Designing a minibinder against an enoyl-CoA hydratase/isomerase

A site built largely from loops, with charged side chains scattered among aromatic rings and prolines, poses a mixed chemical problem. A binder must cover small nonpolar patches while giving the neighbouring polar groups either a partner or access to water. Here such a site lies on an enoyl-CoA hydratase/isomerase from Pseudomonadota, and the binder is a helical miniprotein of 64 residues. All structures and binding outcomes are predictions from a modelled interface, not measurements.

Target sequence: MLRIDRVSPALVRMTIDRPPANALTLDLIQALADTLVRFGEAAEAPAVILTGAGQRFFSAGGDIREIETQADIALPRMRVFHHLLTVLENYRCPLLCAVNGYAVGGALELVLYADYVVASEDARFGFPEINHGLLPAAKGMRQAMNRLGRRVAERLLYSGELVSAPEAQAMGLVDEVVPSQDVQDRARVVAEALRLKDMHLFAAIKRTFNDAPLMTDAQLEARTLSDMQDYLSRAETAAARERFLQRKARQTHD

Starting binder sequence: MSFLNRLGDVTQLSIARLRELYRKAEAANERWEADNDVPSTEEEAELVVLFYGYLGGRPELRED

Modelled complex:
């Protein structure tokens, strides 16, 4: 079950709540993707905090009961999971993970797309798939390499090891480690601070990070100039509005 | 080393061993359902990850 709590007009918490381990069913993967698409289409898209219900698990990853060995079932499900990763990658406002516990496999792939990660000191992270005859999504493995560097990503993927929250922080996977009772409040504070930035500029930075590995220097220059035209135009509009309001203020004082 | 990593390649474990581990995961989950604040061990949490995430679709593990 996906729970959605509107913390404020600018902030939503999405909670994965499927006892005992918050495993990702197909319906839950689809609900996550559809919800984030809908939020991104709103005029005032919110910052989003993704978290797990309870104390022990952010999510145990894919629900193997739905991941059968039959290719005609398993492959379409992986396409939906890849779609969710793409939706996370392209979310135009702050996306945070409040990692309340274990985040493994497909769940760790979600965390790799967060703009900021707050973890419980009791959280554990890893890709155990090699020990289970499975692989993470290729898109998720690429993201692990992009965020952590190839050598760190290799250690996680080849060993199947689960690492502690302090280890994950040292690797660059986690931004903050806090006591378990503080995870949600700390994520809220950071999400609110990020959401106060200019969301057009926030989104532009994210688009550049996502696109840059595939761009030439000429394409990067074009991106630079296009983004500048946009933010200079917005600054000019804001300055003109300020001059207008100051004239009206003088008229009322006269 | 995590408990899951110490198990090694779980596809090589016997059905008898897997059933033993599954019963431990079920027992842990039952305790947590009865009292959500009961502390869990690393082994218990990781067994629940294994059987409620990765191996829960193996009906031979649920036989009486």

Each step makes substitutions in the reference, the best design so far, and is compared with it. The starting binder is the first reference.

1. L4->N + Y52->L alters a helix 1 leucine that grazes target N131 and L162, and a helix 3 tyrosine resting on target P20. The variant greatly underperforms in silico and cannot be placed reliably on the target. Aromatic rings pack well against proline, so losing the tyrosine may matter, but the two effects cannot be separated.

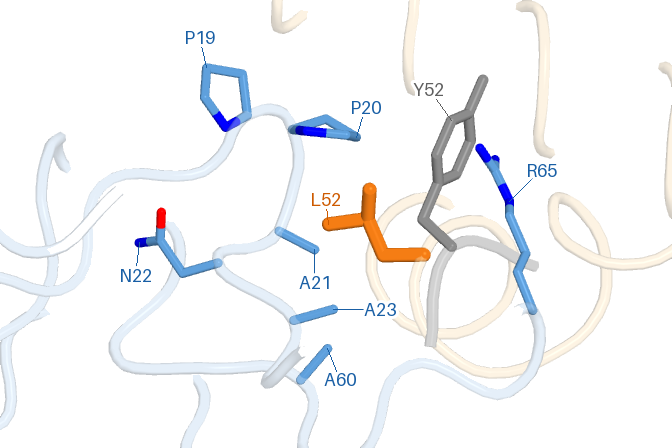
Y52->L overlaid on the reference pose near target P20, A21 and A60, with the old side chain gray, the new one orange and the target blue. The close-ups each come from a single predicted structure, whose polar contacts are dashed; the text counts only contacts that most of the models share.

2. N5->D + N36->P replaces two hydrogen-bonding asparagines: N5 engages target N131 and E161, and N36 engages target R56. The pair is predicted to be strongly deleterious. No dependable binding mode emerges, so there are no new contacts to explain the result.

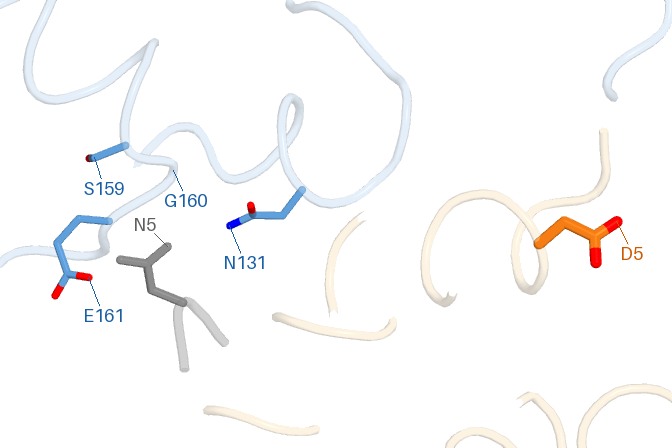
N5->D overlaid on the reference pose, near target N131 and E161.

3. In S2->T + Y54->W, the original serine hydrogen-bonds to target E161 and touches L162, while the tyrosine lies against target P128, H132 and L134. The result is a far poorer predicted binder, with an uncertain position on the target. The larger indole may not fit the tyrosine's space, although threonine's added methyl could also contribute.

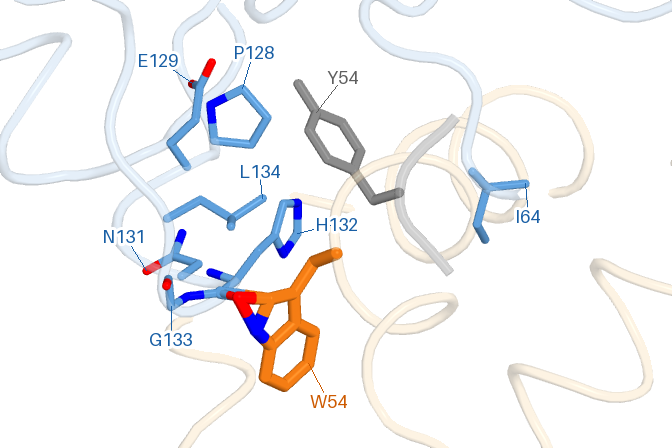
Y54->W among target P128, H132 and L134.

4. G8->W + N36->Q changes a loop glycine in marginal contact with target N131 and the asparagine bonded to target R56. This is expected to hurt badly, and no credible complex results. One possibility is that the loop needs the small size or backbone freedom of glycine.

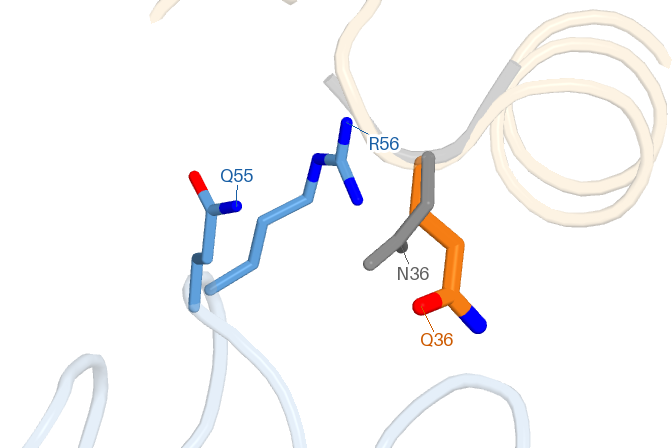
N36->Q overlaid on the reference pose, beside target Q55 and R56.

5. N36->P + A45->R replaces the same partner of target R56, along with a helix 3 alanine lying on target F57 and Y102. The variant outperforms the reference in silico, and both substitutions are carried forward. Binder P36 keeps a backbone hydrogen bond to target R56, binder S40 gains a hydrogen bond to it, and R45 spans target R56, F57 and Y102. Arginine's long chain and flat guanidinium may cover this aromatic patch better, although neither substitution is tested alone.

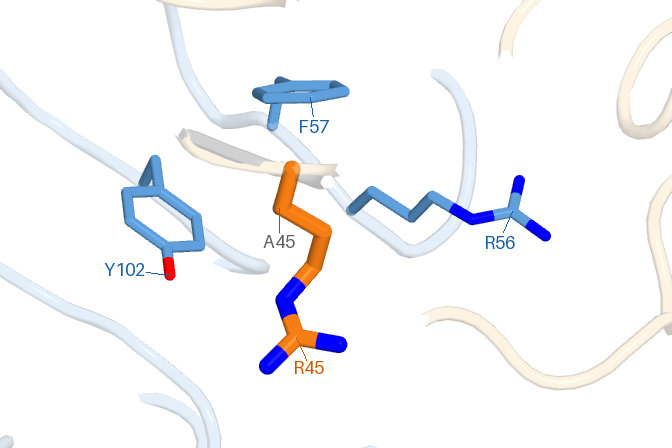
A45->R with target R56, F57 and Y102.

6. M1->I + Y54->V alters a methionine that skims target E161, and the tyrosine that contacts target P128, H132 and L134 and now hydrogen-bonds to the G105 backbone. The change is predicted to be deleterious. I1 makes no stable contact, V54 reaches only target H132, and hydrogen bonds from binder S2 and N5 to target E161 and N131, respectively, disappear. Valine is probably too short to stand in for the ring and its hydroxyl.

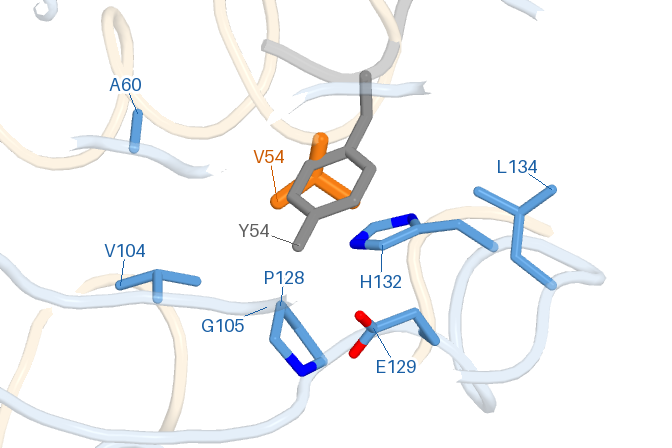
Y54->V with target G105, P128, H132 and L134.

7. D37->H + E42->F removes two acids, the first hydrogen-bonded to target Q55 and the second only just reaching target Y102. The variant underperforms in silico. F42 settles against target Y102 and R124, while H37 merely brushes target Q55 and R56. The added packing may not repay the loss of a hydrogen bond and of negative charge near the target's arginines.

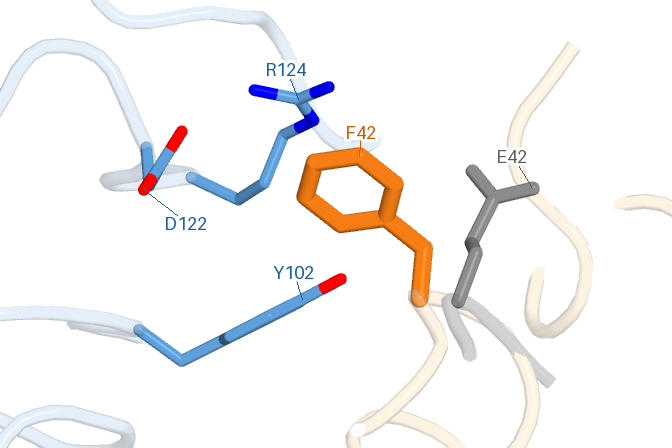
E42->F near target Y102, D122 and R124.

8. N5->D + W32->M changes the asparagine bonded to target N131 and E161, and a helix 2 tryptophan covering target R56 and F57. This gives a much better predicted binder, which becomes the reference. D5 hydrogen-bonds to the backbone of target L162 despite the like charge of nearby E161, and M32 contacts target P20 and F57. Binder D9 and E33 now reach target N131 and P20, respectively, while binder S2 loses its contacts. Flexible methionine may let the interface reseat, but the credit cannot be divided. Both substitutions from step 2 are now present, so their effect appears to depend on context.

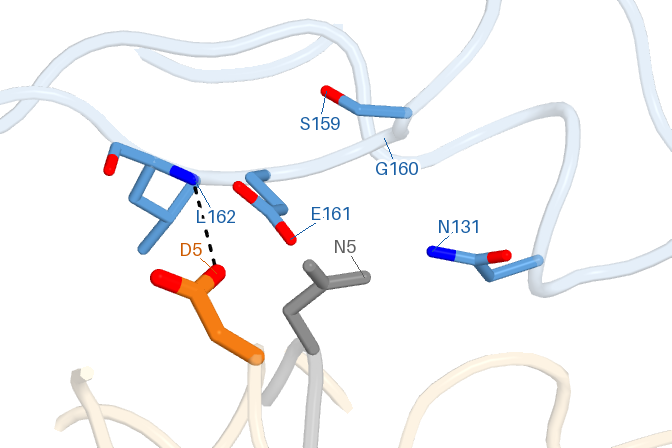
N5->D with target N131, E161 and L162.

9. T11->R alone replaces a loop threonine that touches target H132. It is predicted to be beneficial and joins the reference. R11 lies against target G133, where the absence of a side chain may leave room for a long neighbour. The gain could also be indirect: binder M32 shifts from target F57 to R56, binder E33 reaches target P19, and the charges of binder R45 and target R56 move apart.

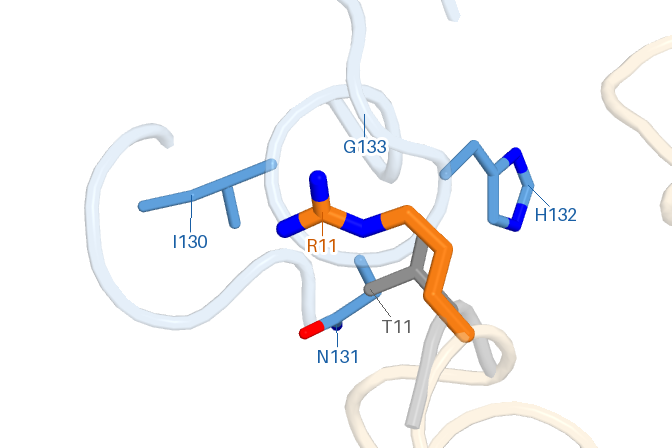
T11->R beside target H132 and G133.

10. M1->N + V48->N puts amides in place of the methionine at the fringe of target E161 and a helix 3 valine seated on target F57. The variant underperforms severely in silico, with no trustworthy placement. Asparagine is polar and a weak helix former, so it plausibly suits a helical position facing phenylalanine poorly.

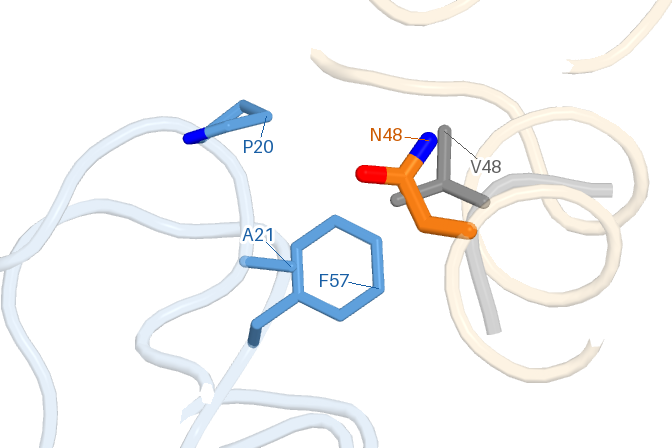
V48->N overlaid on the reference pose, near target P20, A21 and F57.

11. D5->N + M32->F exchanges the aspartate bonded to the backbone of target L162 and the methionine touching target P20 and R56. The predicted effect is strongly deleterious. Binder N5 and S2 regain their original hydrogen bonds, but the L162 backbone bond is lost, binder L4 and D9 disengage, and F32 contacts only target R56. The arrangement around aspartate may be worth more than the restored bonds, or a rigid ring may fit poorly at position 32.

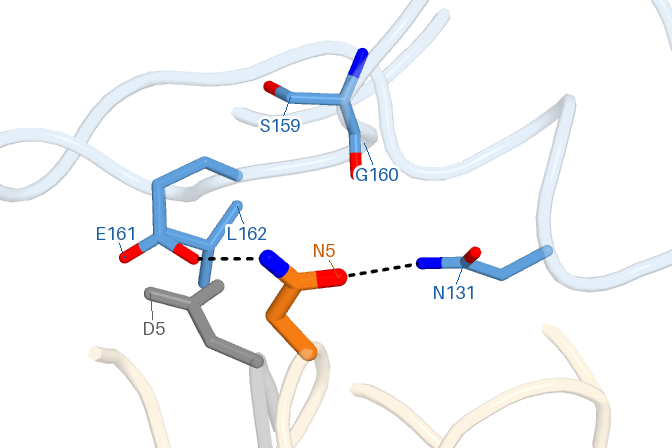
D5->N near target N131, E161 and L162.

12. S40->Y + G53->Y enlarges a serine that scarcely meets target R56 and a glycine whose backbone hydrogen-bonds to target H132. The pair is expected to hurt considerably. Y40 leans on target R56, and Y53 packs widely and hydrogen-bonds to the backbone of target V104, G105 and G106. However, binder R45 leaves target F57 and binder E33 leaves target P19, suggesting that the added bulk displaces other parts of the interface.

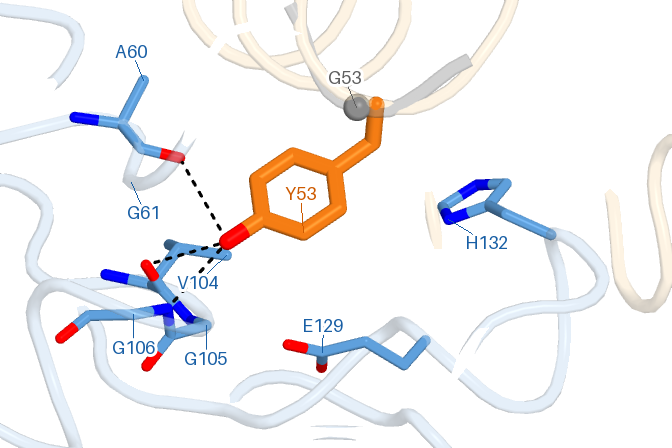
G53->Y among target V104, G105, G106 and H132.

13. D5->N + R45->N alters the partner of the target L162 backbone and the arginine spanning target R56, F57 and Y102. The variant is a far poorer predicted binder. Contacts near the binder's N-terminus revert as in step 11, and N45 touches only target Y102. The shared pattern casts suspicion on D5->N, although reduced coverage at position 45 may add to the loss.

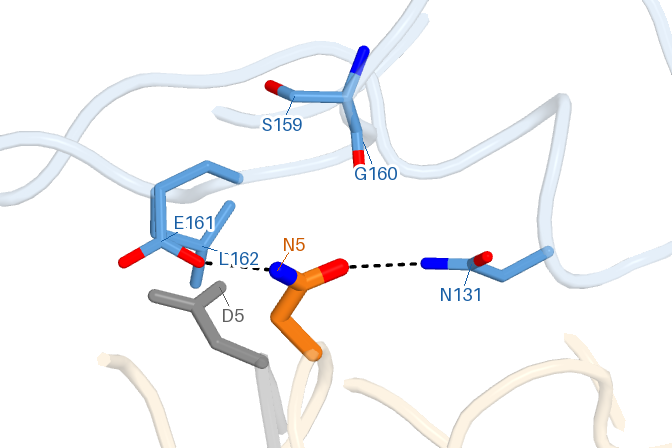
D5->N beside target N131, G160, E161 and L162.

14. S40->D + L50->S changes the serine at the edge of target R56 and a helix 3 leucine resting on target H132. In silico it underperforms by a wide margin. D40 forms a salt bridge with target R56, but S50 has no lasting contact. A salt bridge that competes with water often yields little, and this one may not offset the lost nonpolar packing.

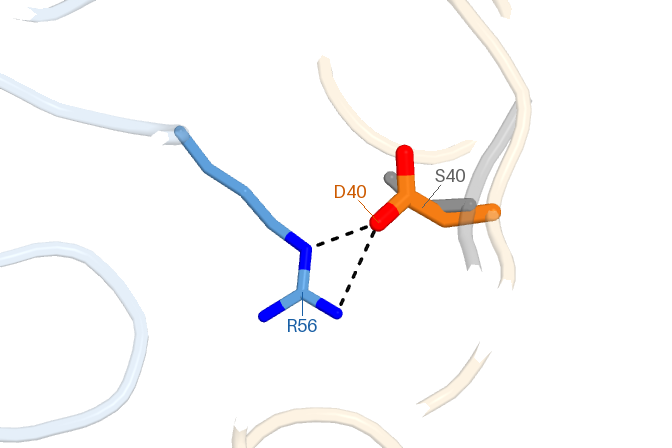
S40->D with target R56.

15. S40->W + G53->L again replaces the serine near target R56 and the glycine bonded to target H132. The combination is predicted to be highly deleterious. W40 meets target F57 and L53 meets target P128 and H132, while binder N29 and E33 lose their hold on target P19 and P20. As in step 12, bulk at one or both positions seems to loosen helix 2 from the target.

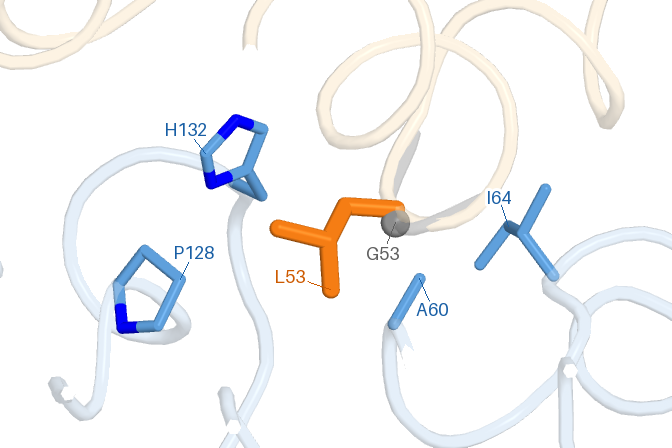
G53->L near target I64, P128 and H132.

16. V48->F + G57->H introduces rings at the valine on target F57 and at a loop glycine lightly contacting target I64, R65 and E68. This is expected to hurt greatly, and the binder's position becomes unreliable. Crowding at either site is plausible, but no contacts are available to confirm it.

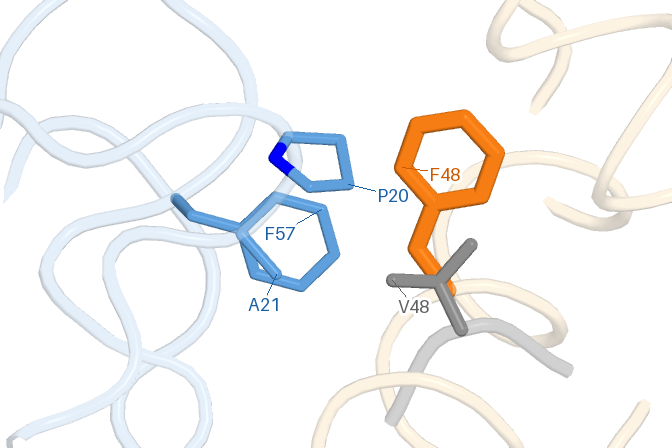
V48->F with target P20, A21 and F57.

17. R45->I is a single substitution of the arginine lying across target R56, F57 and Y102. It yields a much poorer predicted binder. I45 touches the same residues, but binder V10, M32 and E33 lose contact with target H132, R56 and P19, respectively. A short, branched side chain apparently cannot reproduce arginine's reach or its favorable chemistry with aromatic rings.

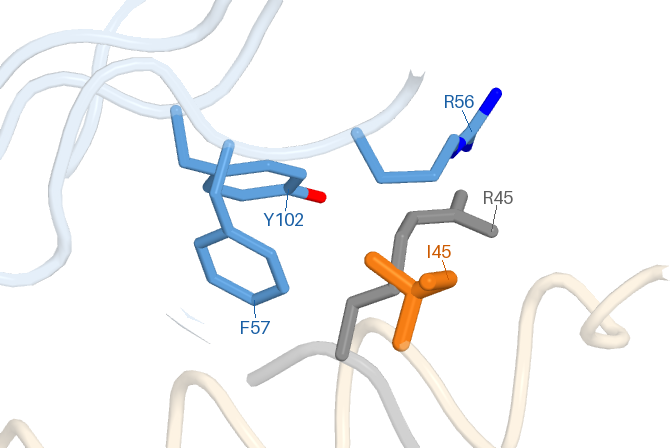
R45->I against target R56, F57 and Y102.

18. L50->Y changes only the leucine that rests on target H132. The variant falls far below the reference in silico. Y50 keeps that contact, but binder D9 and E33 part from target N131 and P19, and binder R45 again approaches the like charge of target R56. The larger ring probably shifts the binder's seating.

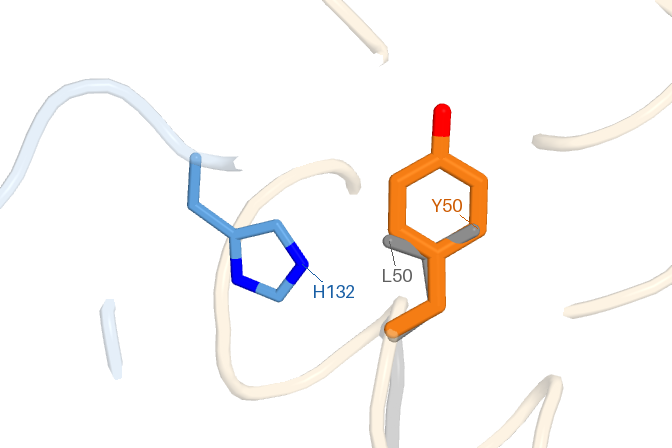
L50->Y beside target H132.

The best design overall is the reference established in step 9. It carries N5->D + T11->R + W32->M + N36->P + A45->R and is a far better predicted binder than the starting design.

Final binder sequence: MSFLDRLGDVRQLSIARLRELYRKAEAANERMEADPDVPSTEEERELVVLFYGYLGGRPELRED

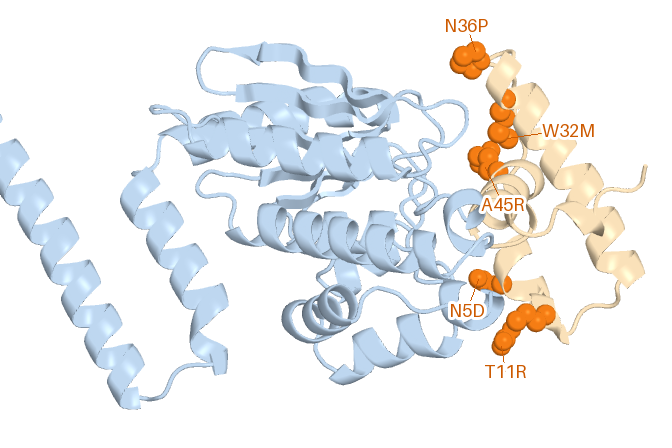
The final complex, with the target pale blue, the binder pale orange and the side chains that differ from the start as orange spheres.

For this target, the predictions favor a binder whose helix 3 fits closely along the aromatic residues. They prefer arginine at position 45, across target R56, F57 and Y102, and leucine at 50, against target H132; single substitutions support these choices over isoleucine and tyrosine, respectively. Arginine at loop position 11, beside target G133, also has direct support. In the final model, binder E46 hydrogen-bonds to target Y102, binder V49 covers target Y102 and V104, and the backbones of binder V10, V38 and Y52 bond to target N131, R56 and I64, respectively.

Paired substitutions give less certain guidance. They favor aspartate at binder position 5 to accept a hydrogen bond from the target L162 backbone, flexible methionine at 32 by target P20, and proline at 36 by target R56. They also favor keeping a compact nonpolar valine at 48, glycine at 53 and tyrosines at 52 and 54. The predictions disfavor small polar residues at 48 and 50, added bulk at 40 and 53 together, and new local contacts that come at the expense of the fit elsewhere.